Mutating a minibinder against a BPSL0067 family protein

The target was a BPSL0067 family protein from Gammaproteobacteria: MPRTDGYRSYIDVDRIVTENDKLVSTGSCAALVQYYTKVGVTSGWVAGEEVLGSKIIKRGTAIATFVNGDYPNLPSGNHAALFVEQNDTSITVVDQWEALQKPHKRVIYKKGKNSDGTFKDPSNNAEAFSIIKLKSN

The starting binder was a helical miniprotein of 69 residues: QFLRLLAAFFRRYPRYAPHERDFLMDPSFANKALREVRRSDDAEAAIKRVFREWLENQGFDDLARELAQ

In silico complex, binder last:
């Protein structure tokens, strides 16, 4: 069974921002999370608890967006990050993507859902993130 | 280097410069712009196309239309 509280970064997330002057590993969002946590390959990821409102999520926890419980590996619309903190309307994360120079800390706000029930703009929507769990563990 | 090309684009289109950071900080569109620049001989045109799409996505339809002209 996957962990209920997720997989945490082995160093503090602020150190990830200050100690890296370049993108980590391959530079993808998933690569940052894979480097600092034990989440493994993205095909093994499954959606855990929703991040917003979670009382158990801890600083440095690996989080991602999911479609029907799986991480789809699409060119856009899916994202992975390391959790920092939250309030009622936003989450703060450390993440990266290939267009950036290095990892950054950023705030992601709630944006709601489309009429078909999918999340609006998932990579920029706090409501779209869940804790990463592993299918086999 | 993508970041230099992006900076050059916003210097050429200074009306849009206030949106540069928000565009770059949008993973879906920033990565799309990077991919389009890599596959194009005309980086300015590639950035312009993707940035216009981003403006529309953000609800800035009038600005997107103006940029096309």
């Amino acid at each position: 069974m996957p962990r209920t509280d997720g997989y945490r970064s082995y160093i503090d997330v602020d150190r990830i921002v200050t100690e890296n002057d370049k993108l980590v590993s391959t530079g993808s969002c998933a690569a940052l999370v894979q480097y600092y946590t034990k989440v493994g390959v993205t095909s093994g990821w499954v959606a855990g608890e929703e991040v917003l409102g979670s009382k158990i999520i801890k600083r440095g926890t690996a989080i991602a967006t999911f479609v029907n419980g799986d991480y789809p590996n699409l060119p856009s619309g899916n994202h992975a990050a390391l959790f920092v903190e939250q309030n009622d309307t936003s989450i703060t994360v450390v993440d990266q993507w290939e267009a950036l120079q290095k990892p950054h800390k950023r705030v992601i706000y709630k944006k709601g859902k489309n009429s078909d029930g999918t999340f609006k703009d998932p990579s920029n929507n706090a409501e779209a993130f869940s804790i990463i769990k592993l299918k086999s563990n | 280097q993508f970041l230099r090309l992006l900076a050059a684009f916003f210097r050429r289109y200074p009306r849009y410069a206030p949106h540069e950071r928000d565009f770059l900080m949008d993973p879906s569109f920033a990565n799309k712009a990077l991919r389009e620049v890599r596959r194009s001989d005309d980086a300015e045109a590639a950035i312009k196309r993707v940035f216009r799409e981003w403006l529309e996505n953000q609800g800035f339809d009038d600005l997107a239309r103006e940029l096309a002209q």

The site consisted mostly of loops. The binder's M25, P27 and N31 gathered around the target's W97, while its F2 and L24 rested against the target's A99. Binder residues D26 and S28 faced a polar patch formed by the target's G77, D121, S123 and N124.

None of these binders was made or tested, and all structures and outcomes are predictions. Each design was built from and compared with the reference, the best binder so far. Mutated residues always belong to the binder, and their contact partners to the target.

The first design carried D61H, at a helix 5 position with no lasting target contact. It was predicted to be about as good a binder as the reference. The histidine made no lasting contact either, which probably explains the tie, and it was not kept.

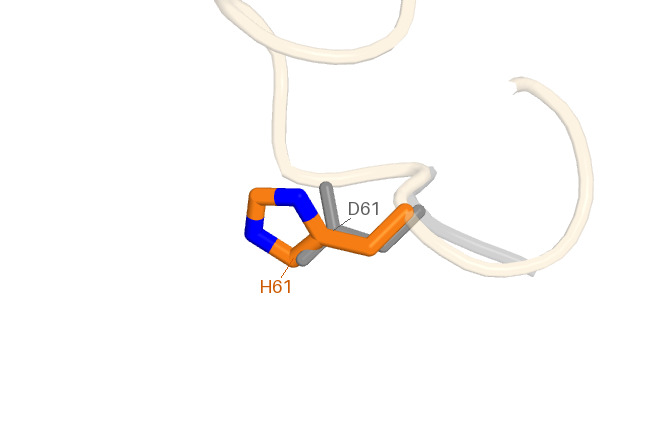
D61H, with the old side chain gray and the new one orange; target residues, blue in the close-ups, are too distant to appear here. Each close-up shows one of several predicted models, with close polar atoms joined by dashes; the text counts only contacts that most of the models share.

Next came F2D, P27D and S28N. F2 had touched A99, P27 had nestled against H79, W97 and R106, and S28 had hydrogen-bonded to S123 and the G77 backbone. The computed result was a large loss in binding, with no reliable placement on the target. Putting charges at nonpolar contacts was a plausible cause, though no mutation could be singled out.

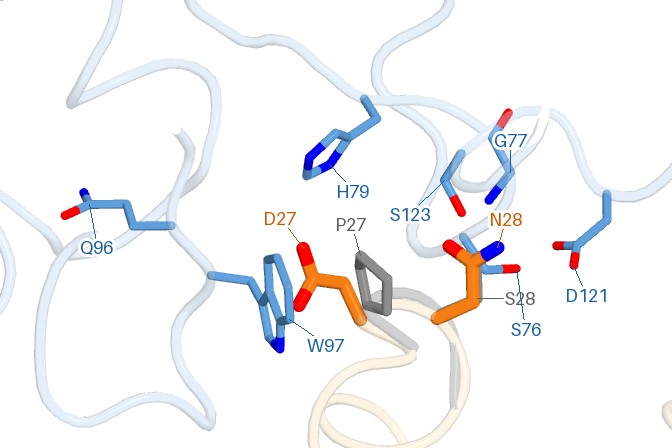
P27D and S28N overlaid on the reference pose, with target residues including G77, H79, W97 and S123.

P27L, R35Q and R38L replaced the same proline, an arginine that grazed P75, and another that formed a salt bridge with E98. The prediction pointed to a steep drop in affinity. No clear binding mode emerged, perhaps because both the compact proline ring and the charge pair were gone.

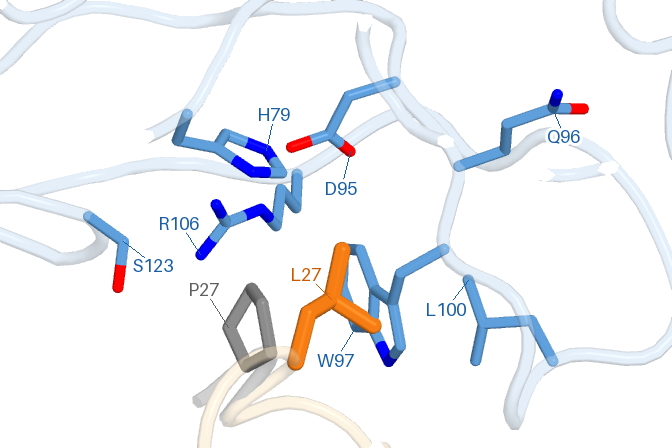
P27L overlaid on the reference pose, near the target's H79, W97 and R106.

F2Q changed only the phenylalanine resting on A99. Its affinity was estimated to be far lower than the reference's, and its position on the target was uncertain. A flexible, polar glutamine was probably a poor substitute for a ring covering alanine's methyl group.

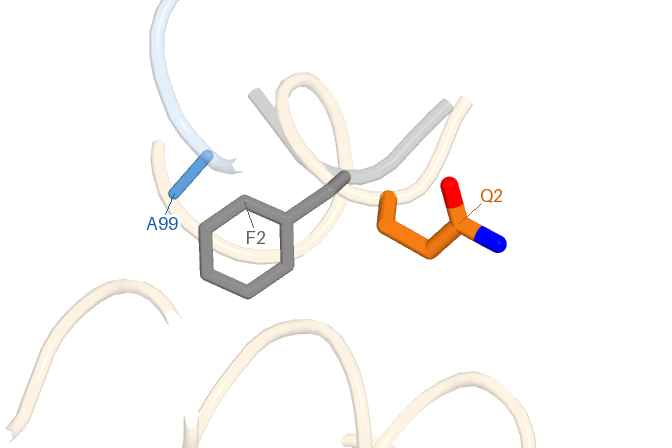
F2Q overlaid on the reference pose, beside the target's A99.

Another design combined L5D, D26N and F51L. Only D26 had steadily engaged the target, hydrogen-bonding to N124 while sitting near the similarly negative D121. The variant was modelled as roughly the reference's equal and was not adopted. N26 hydrogen-bonded to D121 and leaned on N124, while the binder's P27 reached S123 and its Q58 bonded to D121. Any benefit may have been offset by the other two mutations.

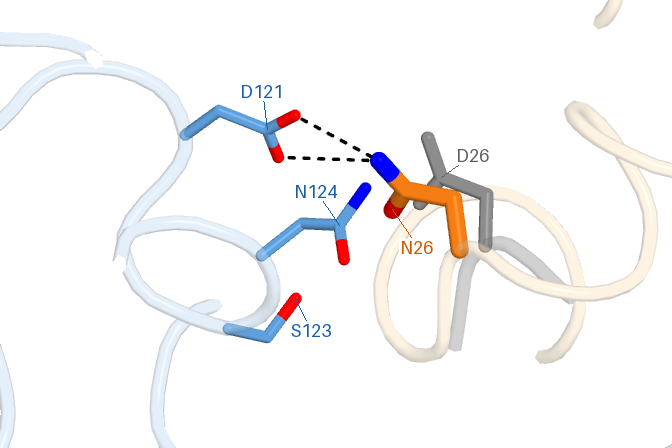
D26N with the target's D121, S123 and N124.

F2Y added a hydroxyl to the ring that touched A99. The result was a loss in predicted binding. Tyrosine still met A99, but the binder's N31 lost its hydrogen bond to that residue's backbone. Together with F2Q, this suggested that position 2 preferred a wholly nonpolar side chain.

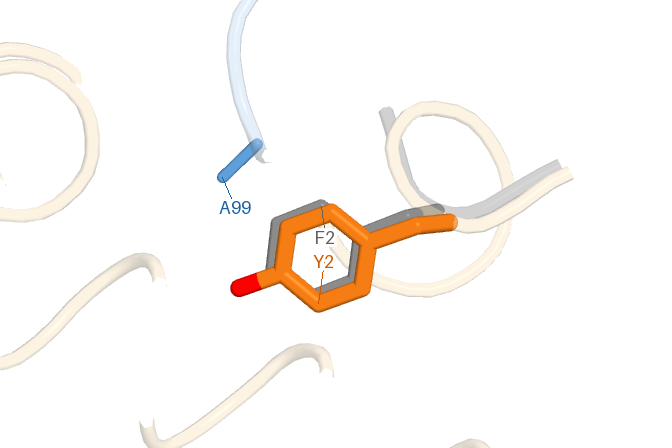
F2Y beside the target's A99.

L3P, D26P and L34F altered residues that had contacted Q101, N124 and E98, respectively. Affinity was expected to fall sharply, and the binder found no convincing pose. Proline may have disturbed helix 1 or the loop, or the larger phenylalanine may have crowded E98.

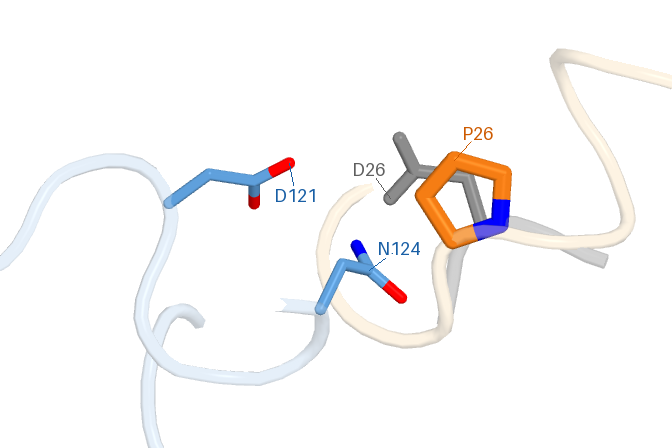
D26P with the target's D121 and N124.

L24F enlarged a leucine that lay against A99 and L100 and hydrogen-bonded to W97 through the backbone. Estimated affinity fell far below the reference's, with no dependable model of the complex. Both side chains are hydrophobic, so size or shape was the likely problem.

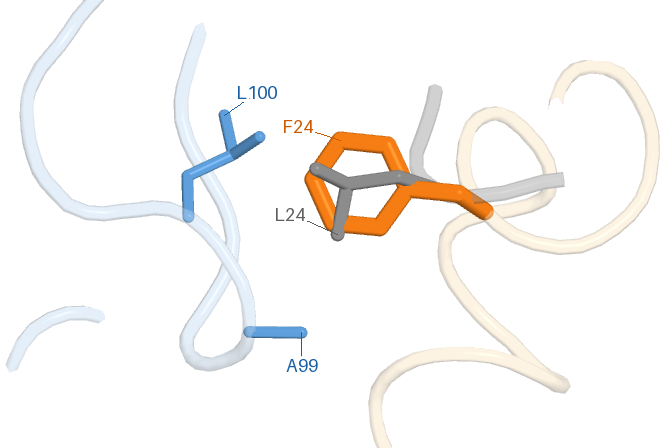
L24F with the target's A99 and L100.

S28I replaced the serine bonded to S123 and the G77 backbone. This was predicted to be a worse binder than the reference. Isoleucine touched S123 but could not form those hydrogen bonds, which probably accounted for the decline.

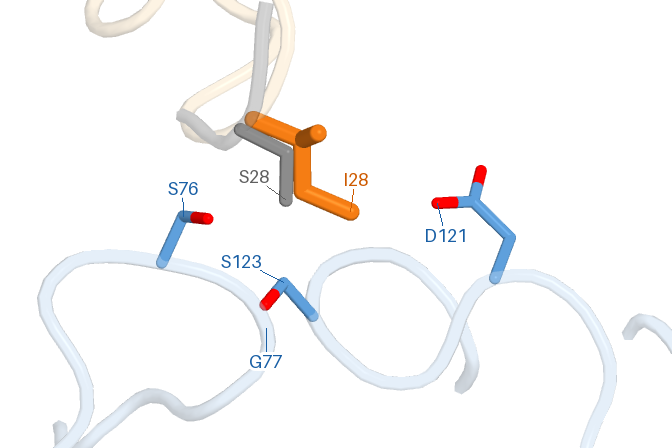
S28I among the target's S76, G77, D121 and S123.

R38Y exchanged the arginine paired with E98 for tyrosine. Computed binding suffered a large loss, and no pose could be trusted. Losing the salt bridge may have mattered in this background, or the bulky ring may have fitted poorly.

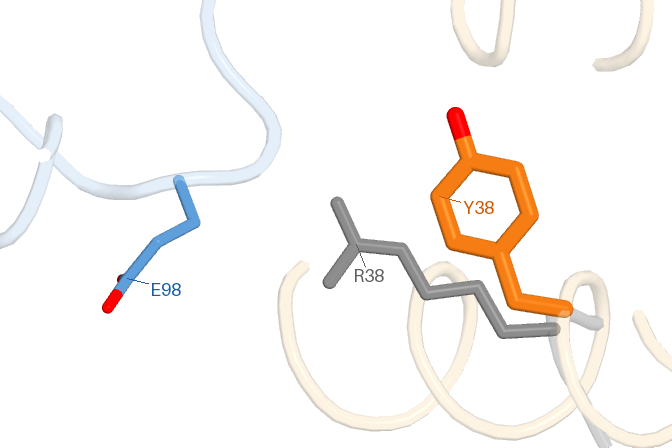
R38Y beside the target's E98.

N31Q lengthened an asparagine that lay on W97 and hydrogen-bonded to the backbone of E98 and A99. The prediction indicated weaker affinity. Yet glutamine kept those interactions and added packing against E98, and the binder's M25 reached H104, so the contacts did not explain the loss.

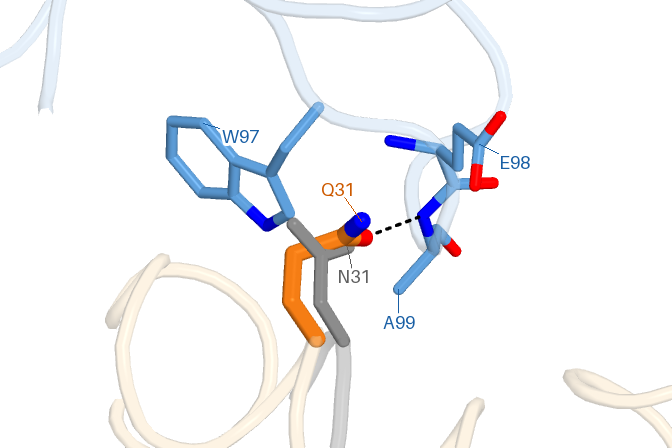
N31Q with the target's W97, E98 and A99.

M25Q replaced the methionine lying against W97 and R106. Affinity was estimated to be much lower than the reference's, and the binding geometry was unresolved. Glutamine is similar in length, so its polar amide was probably what suited the tryptophan poorly.

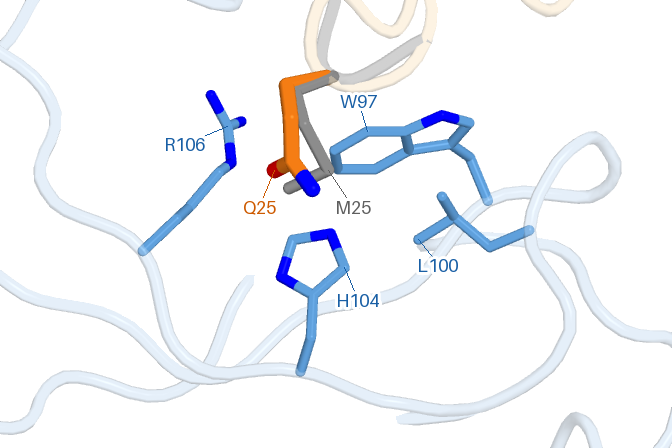
M25Q among the target's W97, L100, H104 and R106.

D26N then appeared alone, changing the aspartate that bonded to N124 near D121. It was predicted to be a better binder and became the reference. N26 hydrogen-bonded to D121 and rested on N124. The binder also gained a backbone hydrogen bond between M25 and N124, packing of P27 against S123, and a bond from Q58 to D121. A neutral amide likely replaced repulsion with attraction, a benefit that L5D, F51L or both had apparently cancelled earlier.

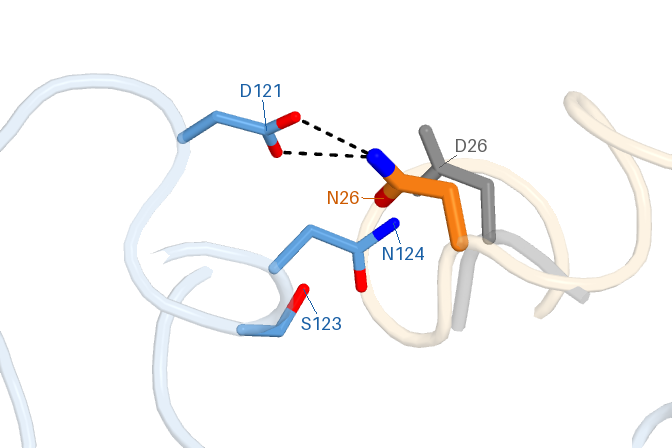
D26N with the target's D121, S123 and N124.

On that background came L3M, M25E and F29L. L3 had touched Q101, M25 had lain on W97 with backbone hydrogen bonds to R106 and N124, and F29 had skimmed D121. The outcome was a large computed loss in binding, without a credible pose. Given M25Q, a charge beside W97 was the natural suspect, though it was not isolated.

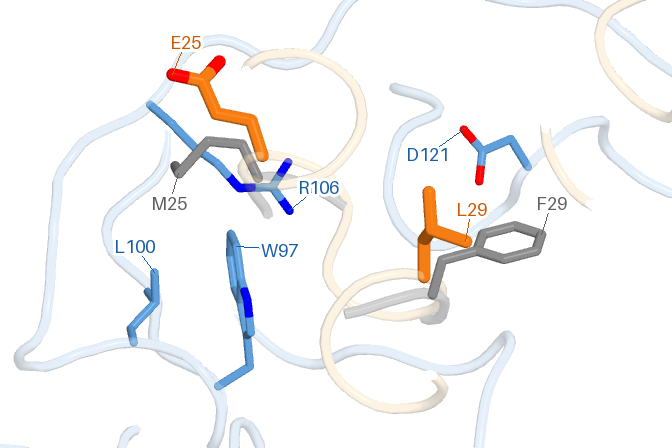
M25E and F29L with the target's W97, L100, R106 and D121.

N31R, R35I and R38H all fell in helix 3. In this reference, N31 held W97 and the neighbouring backbone, R35 lay against P75 and bonded to its backbone, and R38 only brushed E98. Affinity was expected to drop steeply. R31 bonded to H79 and the N78 backbone and formed a salt bridge with E98, but gave up the asparagine's hold. I35 scarcely reached P75, H38 made no stable contact, and the binder's L24 left L100. The new interactions apparently could not replace the old ones.

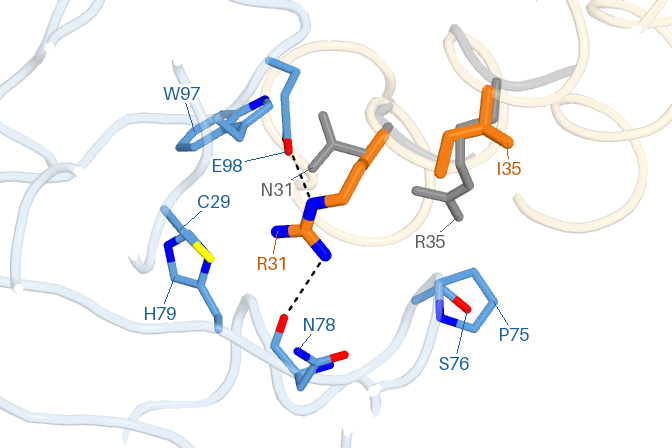
N31R and R35I with target residues including P75, N78, H79, W97 and E98.

S28D put an acid in place of the serine bonded to G77 and S123. Its affinity was estimated to be higher, and it became the reference, with D26N retained. Aspartate kept hydrogen bonds to S123 and the G77 backbone and added contact with S76. That fit seemingly outweighed the nearby negative charge of D121, along with the loss of M25's bond to N124 and of N26's bond to D121 and packing on N124.

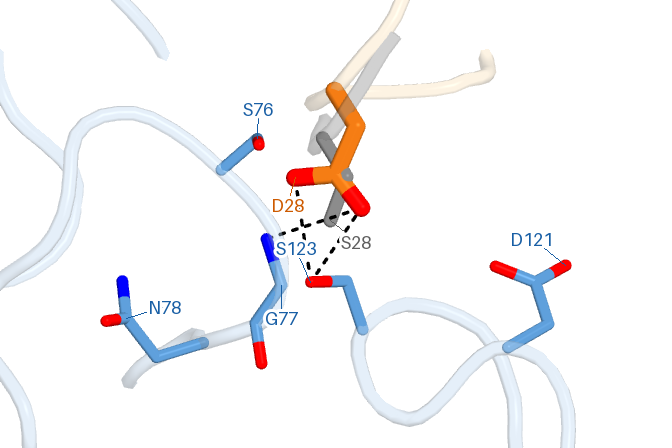
S28D among the target's S76, G77, N78, D121 and S123.

N26F, P27D and R38A replaced an asparagine now hydrogen-bonded to N124, the proline against H79, W97 and R106, and an arginine just grazing E98. The variant was predicted to be a far worse binder and could not be placed reliably. Every design that replaced P27 fared this way, suggesting that its rigid ring mattered, although it was never mutated alone.

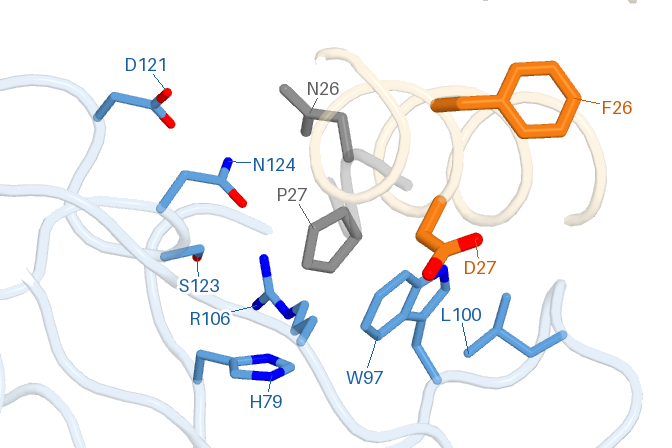
P27D and N26F overlaid on the reference pose, with target residues including H79, W97, R106 and N124.

Q1S, Y16F and R38H changed two residues without lasting target contacts and the arginine at the edge of E98. The result was a gain in predicted binding, and all three were kept. None of the new side chains steadily touched the target, but the binder's N31 gained packing and a further hydrogen bond with E98. The benefit may therefore have been indirect, and could not be assigned to one mutation.

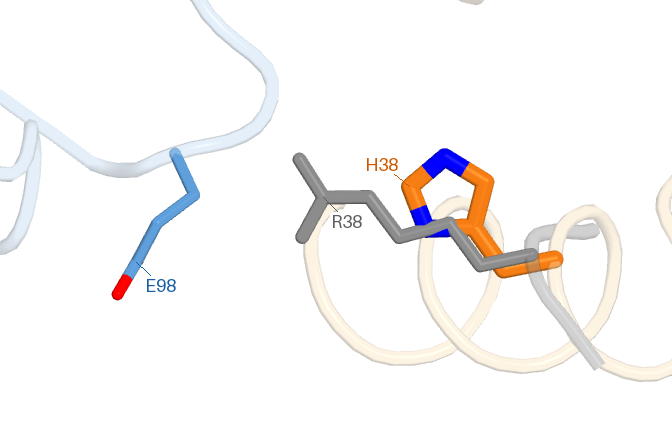
R38H with the target's E98.

That design, carrying Q1S, Y16F, D26N, S28D and R38H, was the best overall. It had a confidently modelled interface and was predicted to bind far better than the start: SFLRLLAAFFRRYPRFAPHERDFLMNPDFANKALREVHRSDDAEAAIKRVFREWLENQGFDDLARELAQ

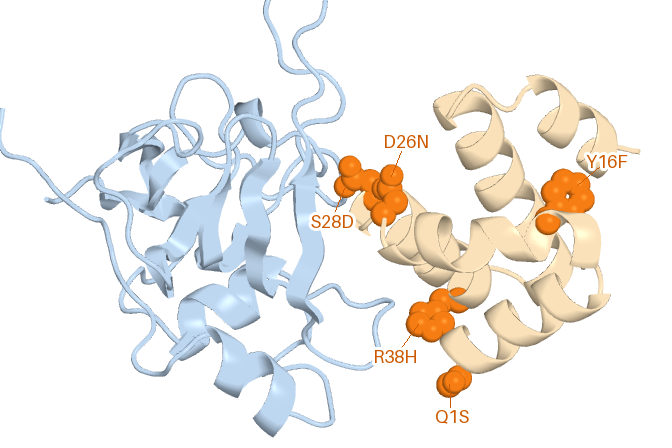
The final complex, with the target pale blue, the binder pale orange and the side chains that differ from the start as orange spheres.

For this target, the predictions favored closely fitting nonpolar side chains around its W97, A99 and L100: phenylalanine at binder position 2, leucine at 24, methionine at 25 and, less directly shown, proline at 27. Asparagine was preferred at 31, where it bonded to the backbone of the target's E98 and A99. The binder's L3, L34 and R35 added contacts whose individual value remained unknown. At the polar patch, the predictions favored a neutral amide at 26 and a short hydrogen-bonding residue at 28, where aspartate did best despite the target's nearby D121.

They disfavored added polarity at 2 or 25, extra bulk at 24, a longer side chain at 31 and isoleucine at 28. Position 38 seemed to depend on context: tyrosine was costly when it replaced a salt bridge, while the best design carried histidine, introduced after that bridge had already faded.